Interviewer: The target is the transcriptional regulator ClgR: MASLVREVIGEVLRGARTSQGRTLREVSDAARVSLGYLSEVERGRKEPSSELLNAICDALRVPLSEVLLDAGERMAREERAAHTATTIDASTKIVIPPVVSLAVA

The starting nanobody is: QVQLVETGGGLVQPGGSLRLSCTASGFQSRFSTNNWVRQAPGKGLEWLSGIQNINGKTYYVDSVKGRFTISRDNAKNTLYLQMNSLQPDDTAVYFCARAFLGYPSLDPDFAYWGQGTQVTVSS

This is the structural model for those sequences.
Amino acid sequence: MASLVREVIGEVLRGARTSQGRTLREVSDAARVSLGYLSEVERGRKEPSSELLNAICDALRVPLSEVLLDAGERMAREERAAHTATTIDASTKIVIPPVVSLAVA
Amino acid sequence: QVQLVETGGGLVQPGGSLRLSCTASGFQSRFSTNNWVRQAPGKGLEWLSGIQNINGKTYYVDSVKGRFTISRDNAKNTLYLQMNSLQPDDTAVYFCARAFLGYPSLDPDFAYWGQGTQVTVSS
Repeated sequence: MASLVREVIGEVLRGARTSQGRTLREVSDAARVSLGYLSEVERGRKEPSSELLNAICDALRVPLSEVLLDAGERMAREERAAHTATTIDASTKIVIPPVVSLAVA
Repeated sequence: QVQLVETGGGLVQPGGSLRLSCTASGFQSRFSTNNWVRQAPGKGLEWLSGIQNINGKTYYVDSVKGRFTISRDNAKNTLYLQMNSLQPDDTAVYFCARAFLGYPSLDPDFAYWGQGTQVTVSS
């Protein structure tokens, strides 16, 4: 099932925050939203208004345009993978390795 | 469409050095990590090193710390792996791979892969 726009945007925002080593409290305080609200946005459970989304991006010090472009690429990849799965010979598959991590959760 | 292409593999004597390159084309984003992964003959995939694009922070598996150095040139969209003090057990196909930041734990860790480049360490 295709991801919702709010879910993909939430993933991008969470990635930006955690890569900066900042807590939900630090970013929510800077964006002037509650910690619970930011948590729900990151999990894709809330659809923020344009104003709130912009405030969150400002707090993260990333341009909203970059967030939207990255979200679009993630959605496009999902769309391509769905088409690929329906047209590729099963004997020619790409195996994604089980290990990885950037040592970061 | 994102495309990753590795170059710089080859045959080298034990103790030698190689520098691998991975050139990216298509969409580029700071909300991702670039990584080196290798597969030795008959073995599974082994993650070696990664760099977070948003902050430049680097990570290494313990077995290569001090010998391998990951770096990037953002102007050329190129990721590097400098490999020093190579030994026969470093023989493998080396891949660059990209992962999204914040990716859910149930999804694959790497979204994009290169074709790989062979490194052979042998006298």

Designer: All structures and binding effects here are computed predictions, with nothing measured.

Interviewer: What comes of the nanobody edits F27->M and L101->Q?

Designer: They are predicted to destabilize the complex greatly. Originally, F27 in CDR1 rests on target L69, D70 and E73, while L101 in CDR3 touches target G15 and makes a backbone hydrogen bond to target R74. The variant cannot be placed reliably, and either edit could be responsible.

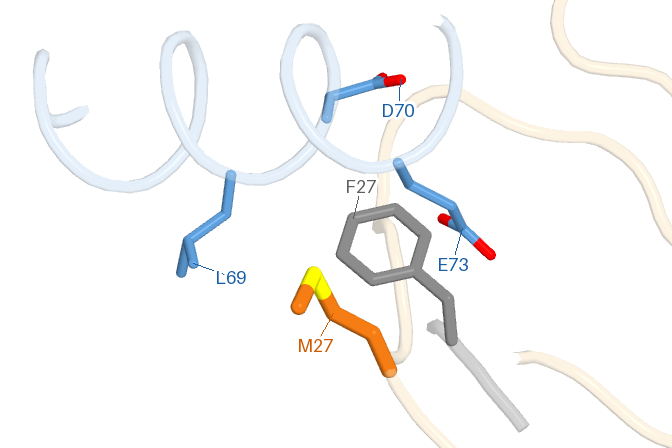
F27->M beside target L69, D70 and E73, with the old side chain gray, the new one orange and target residues blue. Dashes in these pictures mark polar contacts in a single prediction; the text counts only contacts that most of the models share.

Interviewer: And F100->Y with Y112->L, in CDR3?

Designer: The calculation strongly disfavors them. Binder F100 lies against target R74 and R77, and binder Y112 hydrogen-bonds to target E73. No dependable pose emerges, perhaps because leucine cannot supply that bond.

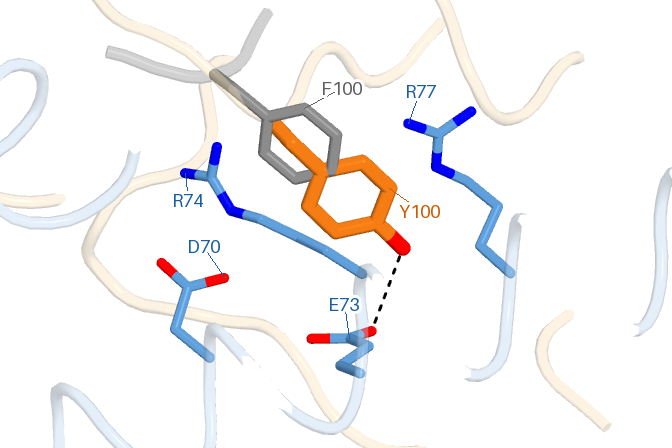
F100->Y near target D70, E73, R74 and R77.

Interviewer: What about Y103->R and D109->G, in the same loop?

Designer: The modelled interface improves, and both enter the working design. Neither position had much contact. The new arginine sits near target R77, a like charge, and the glycine grazes target I96, which hardly explains the gain. It may come from a shifted pose that brings binder W47 and Y59 onto target V100.

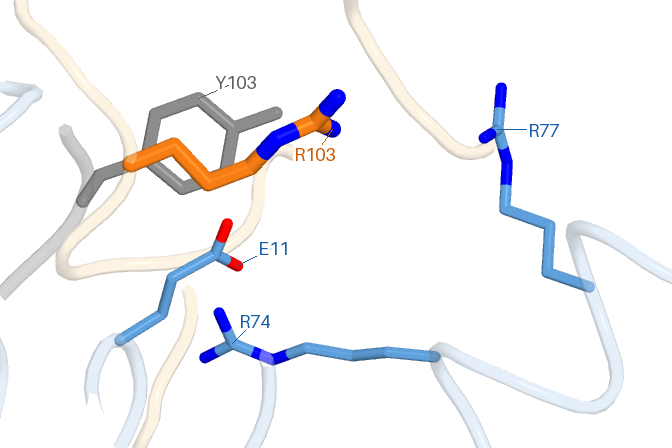
Y103->R near target E11, R74 and R77.

Interviewer: How do Y59->W and Y112->N fare?

Designer: They are predicted to be very harmful. Y59 in CDR2 contacts target V99 and V100, hydrogen-bonding to the former's backbone, while binder Y112 bonds to target E73. Losing both hydroxyls may be why the variant finds no convincing placement.

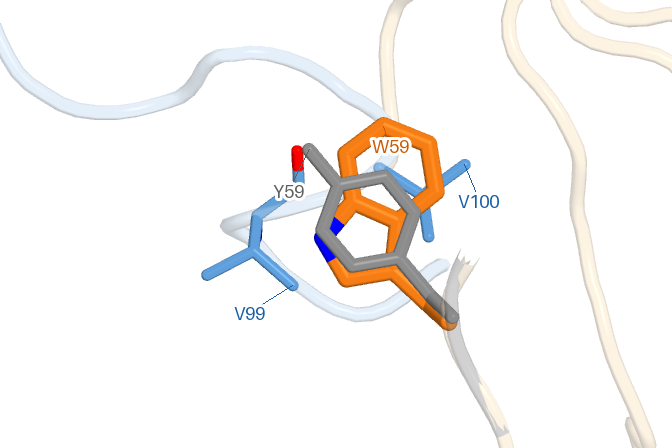
Y59->W laid onto the earlier pose, beside target V99 and V100.

Interviewer: And I54->L alone, in CDR2?

Designer: It is favored by the calculation and carried forward. Isoleucine only brushes target A16 and S19, whereas leucine settles against A16. Branching farther from the backbone probably lets an equally sized side chain fit that small nonpolar spot.

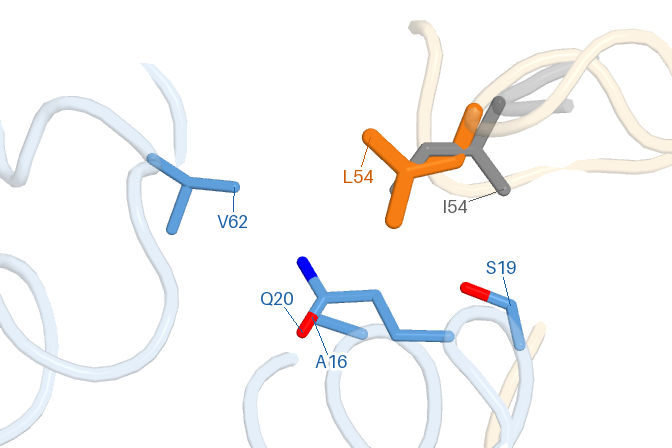
I54->L among target A16, S19, Q20 and V62.

Interviewer: What does S29->K do in CDR1?

Designer: The modelled interface deteriorates sharply. The serine hydrogen-bonds to target D70, and with lysine the pose becomes uncertain. A positive charge might seem suited to aspartate, but this spot apparently needs something short.

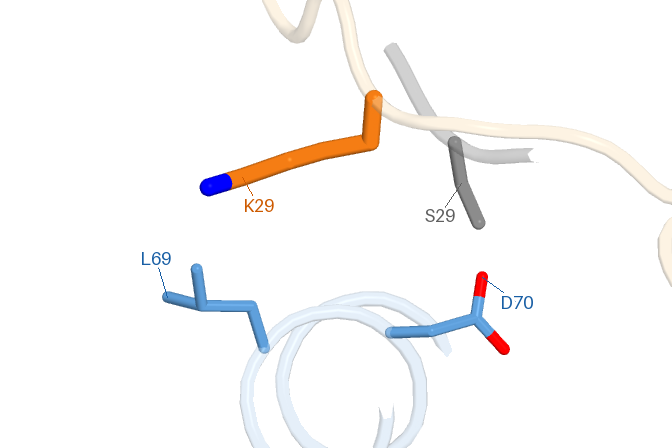
S29->K overlaid on the earlier pose, near target L69 and D70.

Interviewer: What about N35->M with Y59->I?

Designer: The pair is heavily disfavored. Binder N35 grazes target V100, and binder Y59 lies on target V99 and V100, but neither replacement holds a steady contact. As the pose moves, binder R103 reaches target E11, while binder S29 and T33 lose packing against target D70 and V100, respectively.

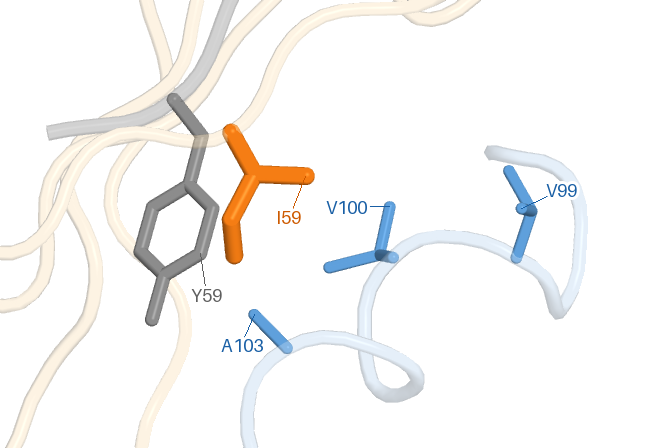
Y59->I near target V99, V100 and A103.

Interviewer: And Q52->N in CDR2, together with F100->Y?

Designer: They are predicted to stabilize the complex, and both join the working design. In a shifted pose, binder position 52 trades contact with target L102 for a hydrogen bond to target S19. The tyrosine keeps its ring against target R74 and R77 and adds a bond to target E73. Neither edit can take sole credit, but the result suggests that Y112->L was the earlier problem.

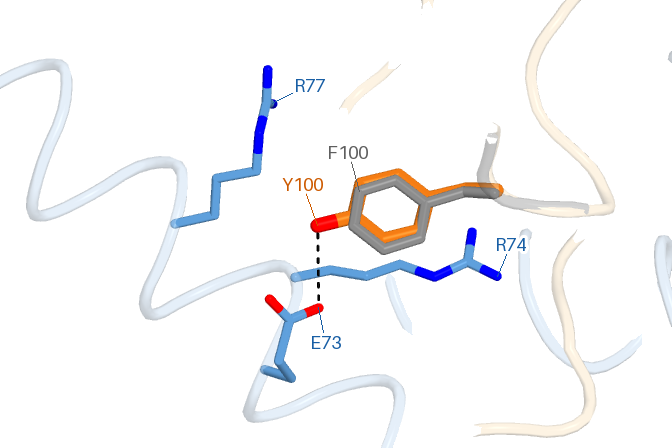
F100->Y beside target E73, R74 and R77.

Interviewer: What happens with P108->K in CDR3?

Designer: It is predicted to be harmless, but brings no gain and is not kept. The proline has no steady contact by now, and lysine only skims target I94 and I96. Contacts gained and lost elsewhere may cancel out.

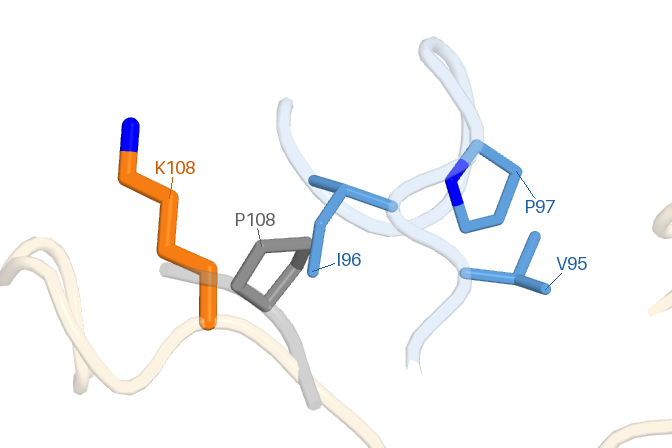
P108->K near target V95, I96 and P97.

Interviewer: And nearby A111->E?

Designer: The calculation is essentially indifferent, so alanine stays. Both residues touch target R77 and hydrogen-bond to it through their backbone, which needs no particular side chain. Glutamate gains no salt bridge.

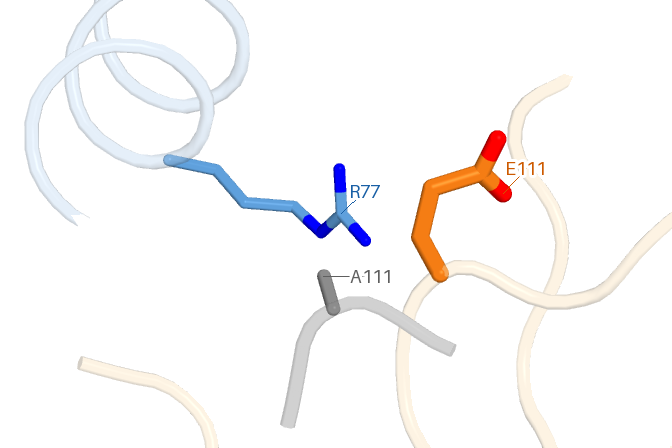
A111->E beside target R77.

Interviewer: How about Y100->K with R103->Q?

Designer: That is predicted to be severely destabilizing. It removes the ring lying on target R74 and R77, its bond to target E73, and the salt bridge binder R103 now makes with target E11. No trustworthy pose remains, and lysine may also be repelled by those target arginines.

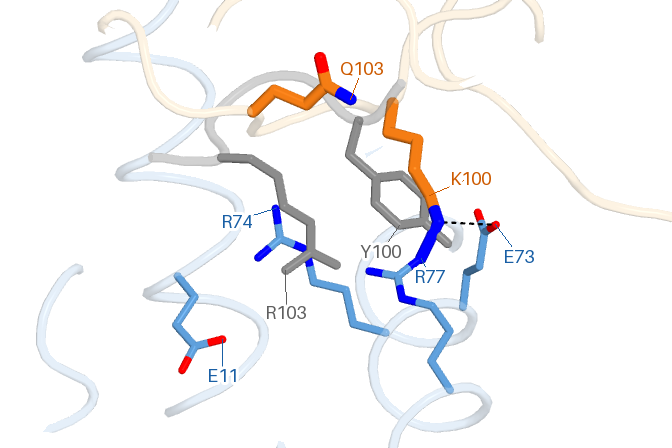
Y100->K and R103->Q among target E11, E73, R74 and R77.

Interviewer: What does G102->R do in CDR3?

Designer: The modelled interface deteriorates. Glycine lightly touches target E11, R14 and G15, whereas arginine lands near target R74 and the pose shifts. Repulsion or added bulk plausibly outweighs the contacts gained elsewhere.

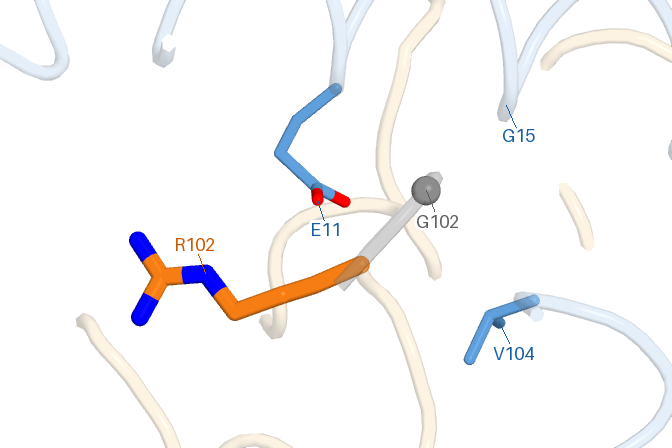
G102->R near target E11, G15 and V104.

Interviewer: And F27->W with F31->R, in CDR1?

Designer: The calculation disfavors them by a wide margin. Binder F31 nestles among target V12, A16, V62, E66, V67 and D70, and the variant has no reliable pose. Burying a charge in that largely nonpolar pocket is probably costly, though the larger ring at binder position 27 could contribute.

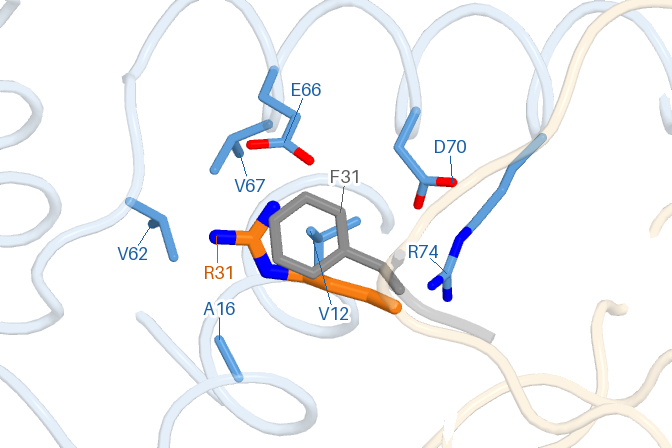
F31->R laid onto the earlier pose, among target V12, A16, V62 and V67.

Interviewer: What about R30->E?

Designer: It is predicted to be highly harmful. Binder R30 forms a salt bridge with target E66, and the variant cannot be positioned with confidence. Reversing the charge likely turns attraction into repulsion.

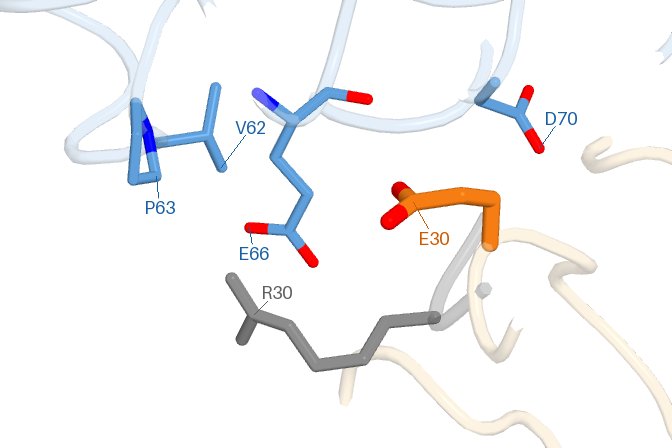
R30->E overlaid on the earlier pose, near target V62, P63, E66 and D70.

Interviewer: How does the trial of T33->W and R103->K go?

Designer: It is disfavored by the calculation. The lysine preserves the salt bridge to target E11, while binder position 33 switches from target L102 to V100. Tryptophan's bulk may be the cost, but the edits are not separated.

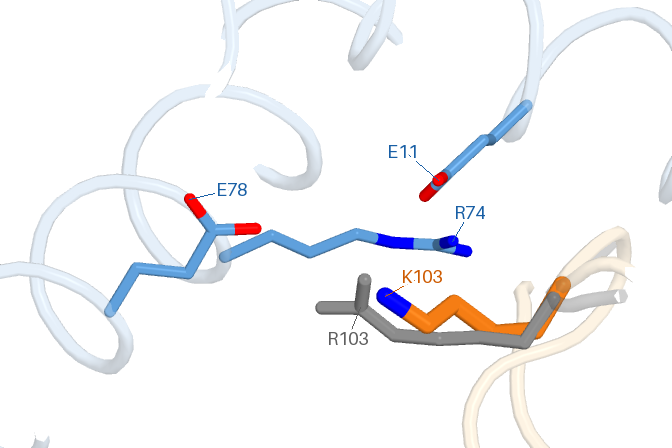
R103->K near target E11, R74 and E78.

Interviewer: And T33->I with S105->T?

Designer: The modelled interface deteriorates greatly. Binder T33 touches target L102, binder S105 has no steady partner, and the variant yields no credible pose. The contacts do not explain so large an effect.

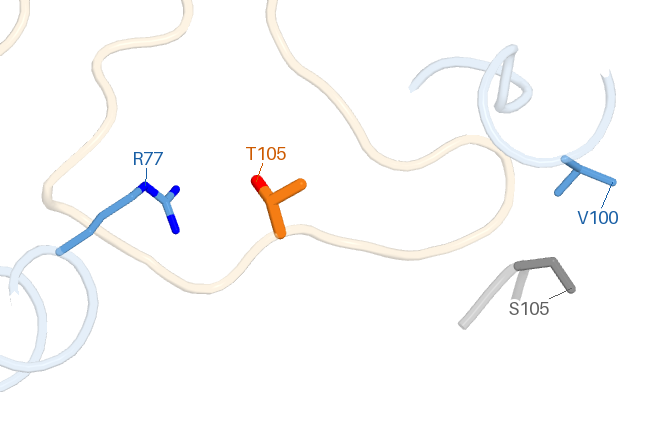
S105->T laid onto the earlier pose, near target R77 and V100.

Interviewer: Which design comes out best overall?

Designer: The one carrying Q52->N, I54->L, F100->Y, Y103->R and D109->G. Its interface is confidently modelled and predicted to be far better than the starting one: QVQLVETGGGLVQPGGSLRLSCTASGFQSRFSTNNWVRQAPGKGLEWLSGINNLNGKTYYVDSVKGRFTISRDNAKNTLYLQMNSLQPDDTAVYFCARAYLGRPSLDPGFAYWGQGTQVTVSS

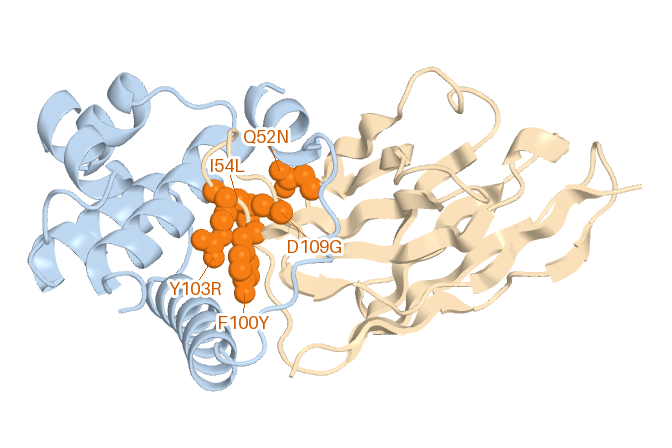
The final complex, with the target pale blue, the binder pale orange and the changed side chains as orange spheres.

Interviewer: So what does this target want from a binder?

Designer: In CDR1, the predictions favor phenylalanine at 31 for the pocket around target V12, A16, V62 and V67, and another at 27 against target L69. Beside these, they favor a small hydrogen-bonding side chain at binder 29 for target D70, and arginine at binder 30 for target E66.

In CDR2, they favor leucine at 54 against target A16, asparagines at 52 and 55 bonding to target S19, and tyrosine at 59 against target L102. In CDR3, they favor tyrosines at 100 and 112, which both lie on target R77 and bond to target E73. Binder L101 adds a backbone bond to target R74, and binder R103 pairs with target E11.

The calculations argue against lysine at binder 29, glutamate at 30 and arginine at 102. Less certainly, since those edits come in pairs, they also discourage enlarging binder T33 or replacing the interface's aromatic residues with aliphatic, small polar or charged ones.